Interviewer: The target is a DUF123 domain-containing protein from Chlorobiaceae, possibly just one domain of it: MSTEQFTIFGSKYRSGSYILLIHLSCTLHLAFGRFQQGKPFTLPEGDYLYIGSALGNNQNGSPLARRLIRHASRSGGKAPHAIQAAMIKLFSEGHFTGNGAIEATDKKLRWHIDYLLDHKEAEIDHVVIIRNPLRVEERLAEFLESLPETALIAPRLGAQDTRNSSHLLRITNRERILELLRQSLPEMVCSG

The starting design is a 64-residue minibinder: MTPAQRMKVLRALLSLLEGLMAGDPEFVSEARRIVKEPPVDEAERGMPAAIQAQRRRARRERRQ

Predicted starting complex, target first:
């Protein structure tokens, strides 16, 4: 399934891996928490992708929905990312949840990616969702990193060995990346 | 993109697909076999398997 805001592989699982396509409307200067001892980075205006996974309780929980709605939240009562309302609607209608409604929650900055997504100039404008409970985040990151359309910002940015791996890359052609994913990940490989 | 760069992308893609299909041993076995094959030039794509095998044998003999 593909729309302007979502590309979804699979239909069965509430857990899986995802890619956030992020647009920066200006150049940002930030640290990613304690990454590299708080070293600041300059992220030019443009497009980025972030790879993550939510592999929690598939039977009783809503790991993908809860994680992605959290990513679209900002801290301190700031307005959420514009896509969040569409996320809540999609996940309520698409069997991403167990019993009960999903709601946005307050966010405290903890993960490297949180420090980027908290800026009003950073907006998630597309989400790729791979509904498959197998651990593939590192393989997905390696595939995307191998593409000529991606560039590292810093080695291991957004990755933590004791938690879900995460990766942040700069990109030059988001539509080409989406096309490659749609061609490379047929419905059959994600329908387990 | 060079042939070597193309093979790096293909290997990473096959590794991803192997991970997504880990419960399908025939797919995993086939993906691993494909990743281990030598690179095939673009002119060879689309040829019947017997012809591809003949060309691969000829290339190996030239290298020796």
């Amino acid at each position: 399934m593909s729309t302007e805001q979502f590309t979804i592989f699979g239909s069965k699982y509430r857990s899986g891996s995802y890619i956030l396509l992020i647009h920066l409307s200006c150049t940002l200067h930030l640290a990613f928490g304690r990454f590299q001892q708080g070293k600041p980075f300059t992220l030019p205006e443009g497009d980025y992708l972030y790879i993550g996974s939510a592999l929690g309780n598939n039977q009783n929980g809503s790991p993908l929905a809860r994680r992605l709605i959290r990513h679209a939240s900002r801290s301190g009562g700031k307005a959420p990312h514009a896509i969040q309302a569409a996320m809540i609607k999609l996940f309520s209608e698409g069997h991403f949840t167990g019993n009960g409604a999903i709601e946005a929650t307050d966010k405290k900055l903890r993960w490297h990616i949180d420090y980027l997504l908290d800026h009003k100039e950073a907006e998630i404008d597309h989400v790729v969702i791979i509904r498959n409970p197998l651990r593939v985040e590192e393989r997905l990151a390696e595939f995307l990193e191998s593409l000529p359309e991606t560039a590292l910002i810093a080695p291991r940015l957004g990755a933590q060995d004791t938690r879900n791996s995460s990766h942040l890359l700069r990109i030059t052609n988001r539509e080409r990346i989406l096309e490659l994913l749609r061609q490379s990940l047929p419905e059959m490989v994600c329908s387990g | 993109m060079t042939p070597a760069q193309r093979m790096k992308v293909l290997r990473a893609l096959l590794s991803l697909l192997e991970g997504l299909m880990a419960g399908d041993p025939e797919f995993v076995s086939e993906a691993r076999r494909i990743v281990k094959e030598p690179p095939v030039d673009e002119a060879e794509r689309g040829m019947p398997a017997a012809i591809q095998a003949q060309r691969r044998r000829a290339r190996r003999e030239r290298r020796q």

Where does it sit?

Designer: Its first helix lies against the target helix carrying R139, F143 and S146, and reaches nearby loops. Residues numbered above 100 are always the target's, and mutations are always in the binder. All structures and outcomes here are computed predictions, so experiments might show different effects on binding.

Interviewer: What happens with L16M and E18F?

Designer: The mutant ranks far worse. In the starting design, L16 nestles among V136, R139, L140 and F143, while E18 forms a salt bridge with R139. The mutant has no reliable pose, and either altered packing or the lost charge could be responsible.

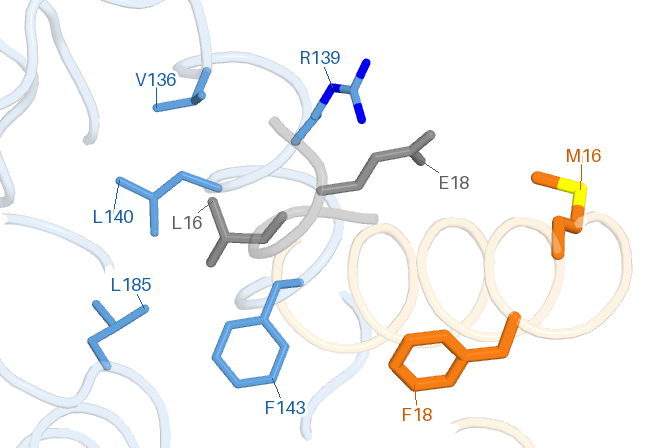
L16M and E18F near target V136, R139 and F143, with old side chains gray, new ones orange and target residues blue. Dashes in these pictures mark polar contacts in a single prediction; the discussion ignores those that don't recur across predictions.

Interviewer: And L13I, L17Y and E18K?

Designer: Together they rank far worse, with no dependable placement. L13 normally rests on F143 and S184, and L17 grazes S184, L185 and V189. Lysine may repel R139, but the reshaped packing residues could matter as much.

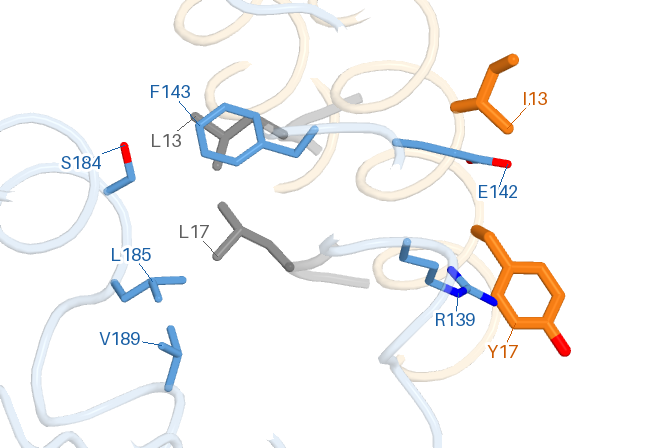
L17Y and L13I near target F143, S184, L185 and V189.

Interviewer: What about G19L, A22P and A50L?

Designer: That combination ranks worse. G19 skims L134, V136 and R139, loop residue A22 brushes L134, and A50 in the third helix has no lasting contact. Leucine at 19 may crowd the target, though the new pose is uncertain.

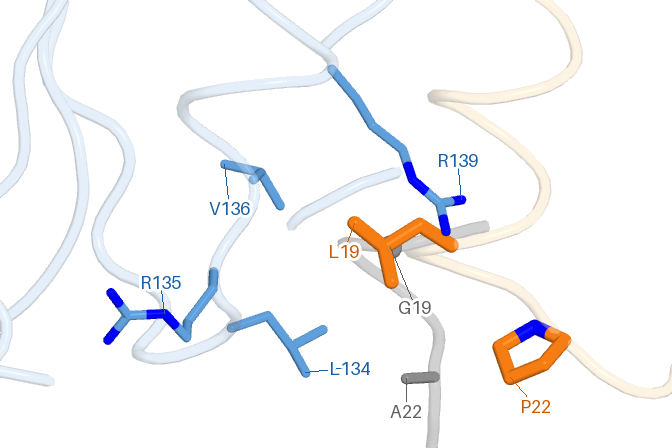
G19L and A22P beside target L134, V136 and R139.

Interviewer: How does L13T fare alone?

Designer: It ranks far worse and leaves the pose in doubt. Threonine is shorter and more polar than leucine, so it probably covers the ring of F143 poorly. Its branching near the backbone also suits a helix less well.

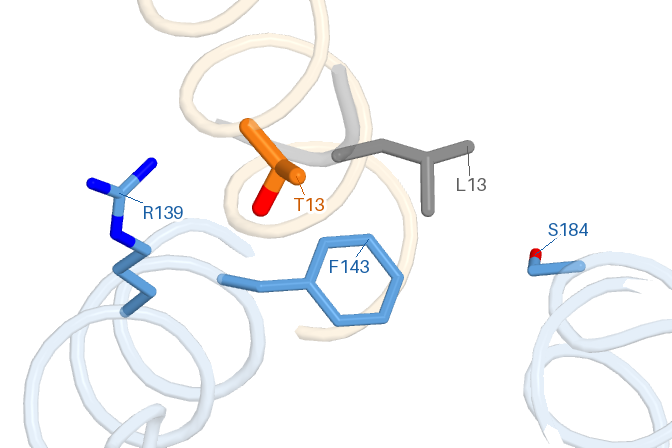
L13T with target R139, F143 and S184.

Interviewer: Take L13V, E18D and L20I.

Designer: This mutant ranks far worse and cannot be placed confidently. L20 ordinarily lies against N132 and V136, with a backbone hydrogen bond to N132. Each mutation keeps its chemical class, which suggests that reach and shape matter at one or more of these positions.

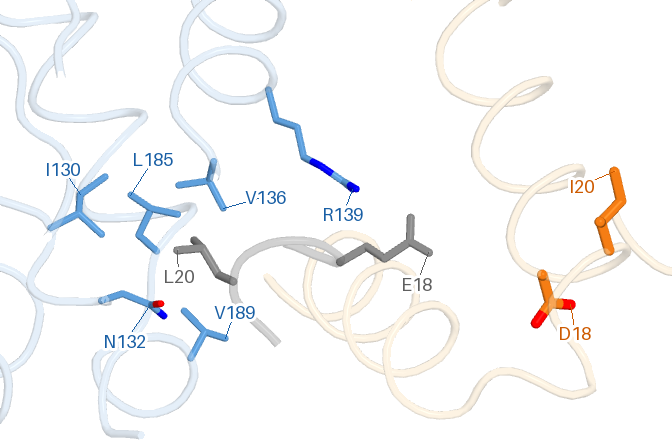
L20I and E18D near target N132, V136 and R139.

Interviewer: What do V9N and M21F do?

Designer: The pair ranks far worse. V9 contacts S146 and L147, while M21, just past the first helix, meets V189. Added polarity or a rigid ring might disrupt that packing, but there is no trustworthy pose to check.

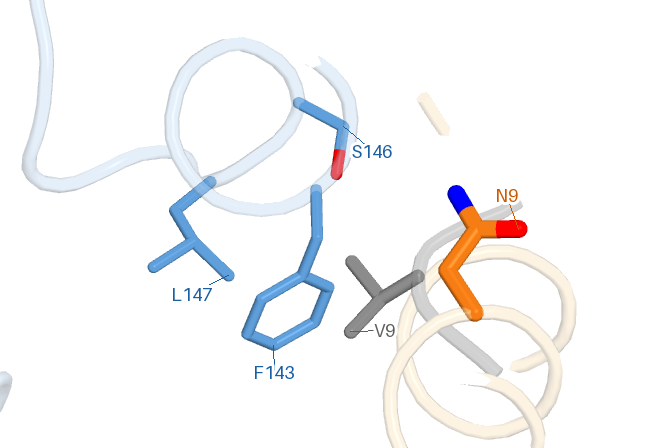
V9N beside target F143, S146 and L147.

Interviewer: And P38Y?

Designer: It ranks far worse, with no clear pose. This loop proline has no steady target contact, so contacts don't explain the result. It may help shape the binder itself.

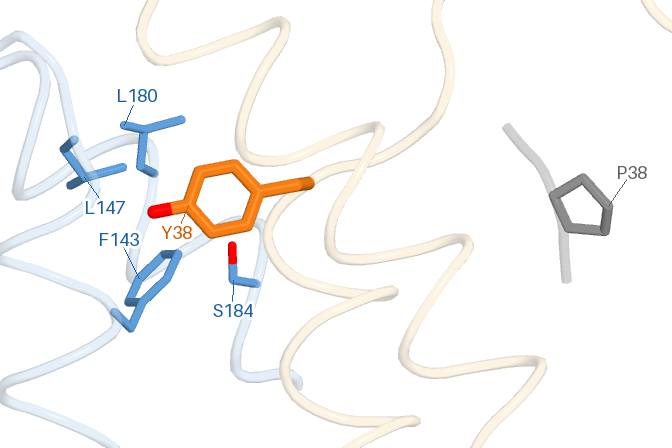
P38Y with target F143, L147, L180 and S184.

Interviewer: How about R59A?

Designer: The ranking is essentially unchanged. Neither residue holds a target contact from this spot in the third helix, so the arginine seems dispensable. The starting design remains the current lead.

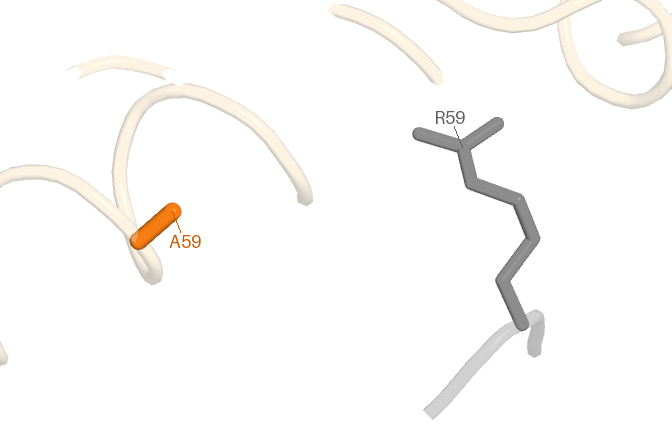
R59A, with no target residue close enough to draw.

Interviewer: What comes of A22Y?

Designer: Tyrosine there ranks far worse. Alanine only brushes L134, and the mutant's placement is unreliable. A large aromatic ring may not fit where this loop approaches the target.

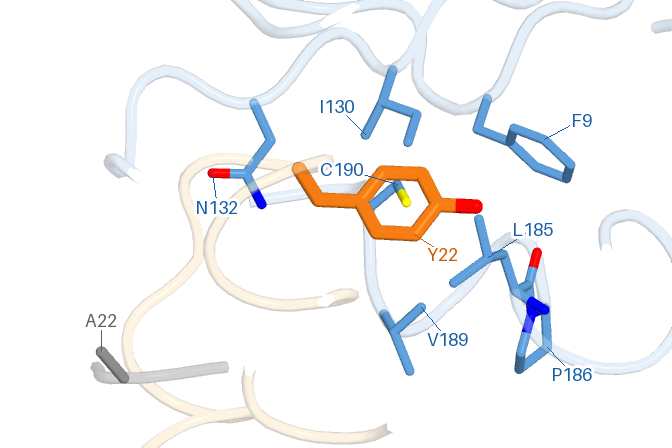
A22Y near target I130, N132, P186 and V189.

Interviewer: And A22P, D24N and P39G?

Designer: This mutant ranks far better and becomes the current lead, carrying all three forward. P22 settles against L134, while loop positions 24 and 39 still lack steady contacts. The pose shifts, bringing K8 against S146 and removing a hydrogen bond from S15 to R139. Proline's compact ring plausibly adds nonpolar contact and stiffens the loop, but its share cannot be separated from the others.

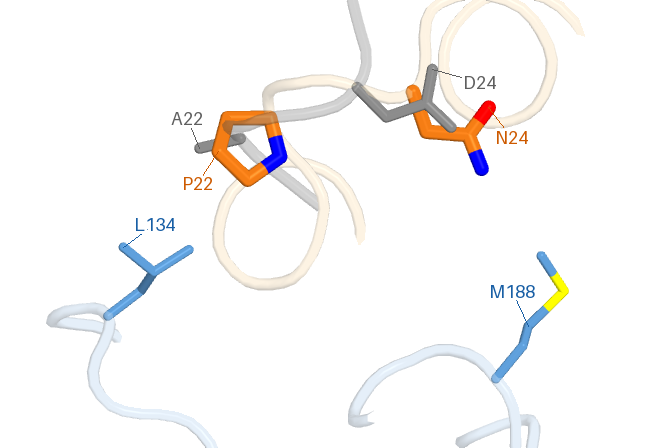
A22P and D24N with target L134 and M188.

Interviewer: What about L13Y, L16D and L20W?

Designer: They rank far worse than the current lead, with no convincing pose. These leucines cover a largely nonpolar surface including V136, L140 and F143. Aspartate would probably bury a charge there, and the aromatics may be too bulky.

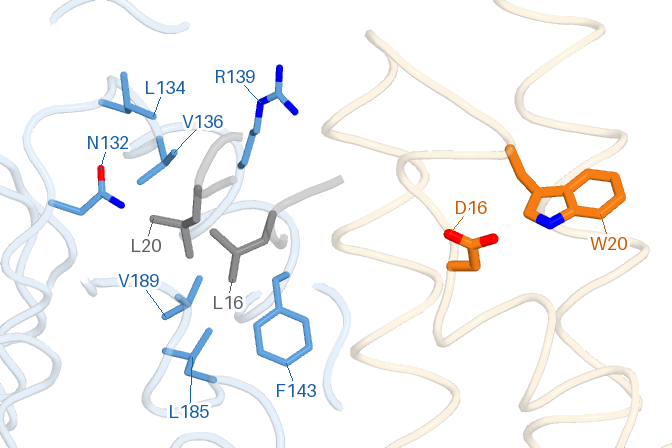
L20W and L16D near target N132, V136, R139 and F143.

Interviewer: How do V9Y, A12W and G19D fare?

Designer: The set ranks far worse, and its placement is uncertain. V9 meets S146 and L147, A12 sits on F143, and G19 lies near V136. All three grow, which could hold the helix away from the target.

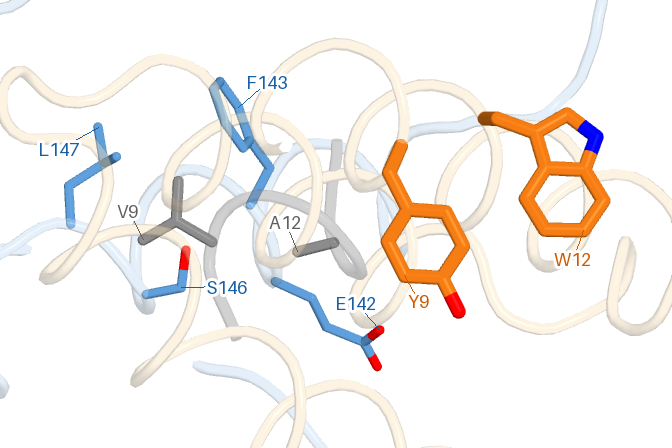
V9Y and A12W beside target F143, S146 and L147.

Interviewer: And A50L alone?

Designer: It ranks better and joins the current lead. Neither side chain touches the target steadily, and the shifted pose loses K8's packing with S146 and L20's backbone hydrogen bond to N132. Contacts don't account for the gain; leucine might improve packing within the binder.

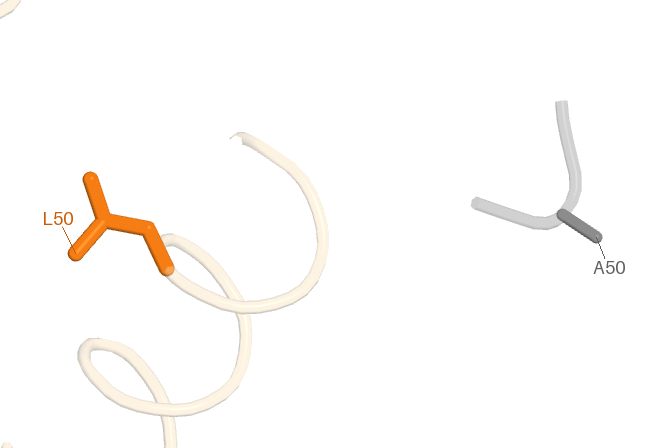
A50L, with no target residue within drawing range.

Interviewer: What happens with P3A, K8R and G19V?

Designer: These first-helix mutations rank far worse. Position 3 still has no steady contact, and position 8 still grazes S146. V19 presses against L134, V136 and R139, which glycine only skims, but L20 loses its packing with N132. Valine may be displacing its neighbor, so added contact need not help.

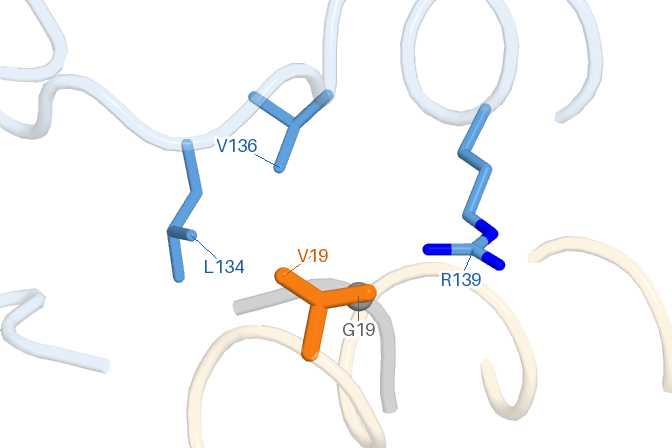
G19V against target L134, V136 and R139.

Interviewer: Consider G23D and M47L.

Designer: The pair ranks far better, and both enter the current lead. Where glycine has no steady contact, D23 hydrogen-bonds from the loop to S191; position 47 in the third helix still makes none. L17 and M21 gain packing with P186, and L20 recovers its backbone bond to N132, while V9 loses L147 and L16 loses V136. A carboxylate is a good partner for serine, but either mutation could drive the gain.

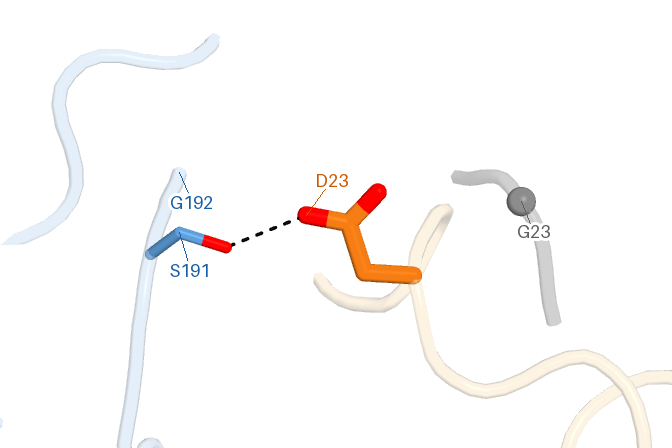
G23D beside target S191 and G192.

Interviewer: How about A12F?

Designer: It ranks far worse, with no reliable pose. Alanine's methyl group already lies against F143, so there is probably no room for a ring. That also fits the earlier mutant containing A12W.

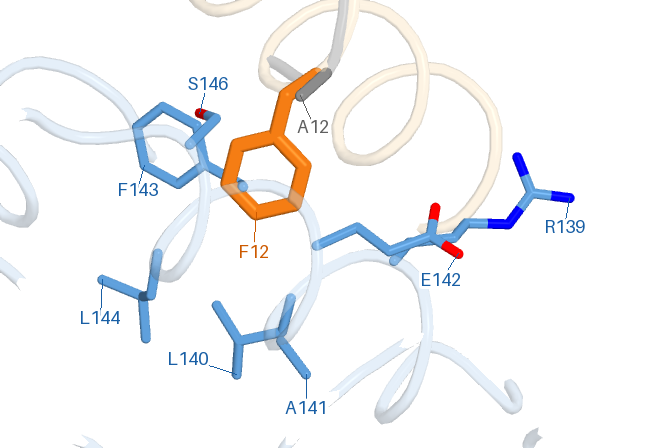
A12F near target R139, E142, F143 and S146.

Interviewer: And G19D with L20T?

Designer: This pair ranks far worse and has no clear placement. Aspartate would put a charge near nonpolar L134 and V136, while threonine may fall short of leucine's contacts with N132, V136 and P186.

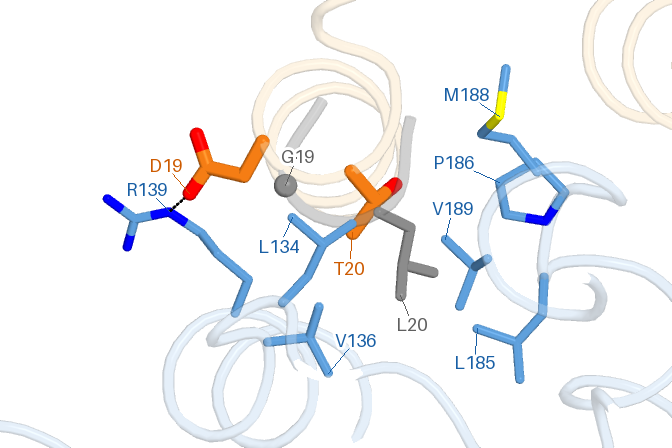
L20T and G19D near target L134, V136, R139 and P186.

Interviewer: Which design is best overall?

Designer: The one carrying A22P, G23D, D24N, P39G, M47L and A50L, which ranks far better than the start and has a confidently predicted interface: MTPAQRMKVLRALLSLLEGLMPDNPEFVSEARRIVKEPGVDEAERGLPALIQAQRRRARRERRQ

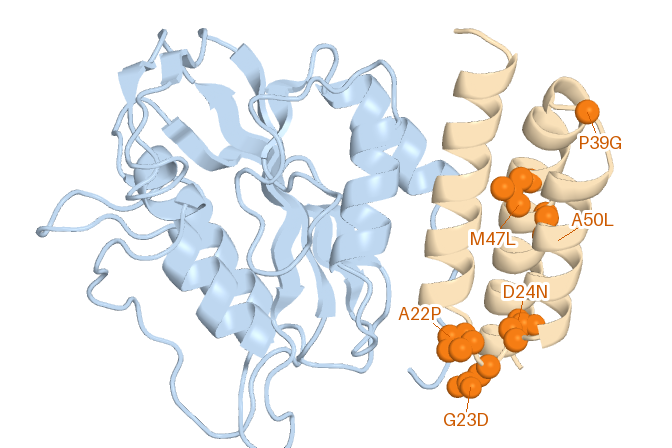
The final complex, with the target pale blue, the binder pale orange and side chains that differ from the start as orange spheres.

Interviewer: What does this target want from a binder?

Designer: The predictions favor a closely fitted nonpolar helix face: V9 against S146, a small A12 and the leucines L13 and L16 around F143, and L20 against N132 and V136. L17, L20 and M21 gather around P186, while S15 hydrogen-bonds to R139. In the loop, they favor compact P22 at L134 and a hydrogen-bonding D23 at S191, though each arrives with other mutations.

The third helix also contributes. I51 rests on S184, polar Q52, Q54 and R55 bond to the target backbone between R182 and E187, and R62 pairs with E187, though no mutant tests these positions. Leucine is preferred to alanine at 50.

The predictions disfavor aromatic bulk at binder positions 12 and 22, threonine at 13 and tyrosine at 38. Replacing G19, L16 or L20 also looks risky, although that evidence comes only from combined mutations.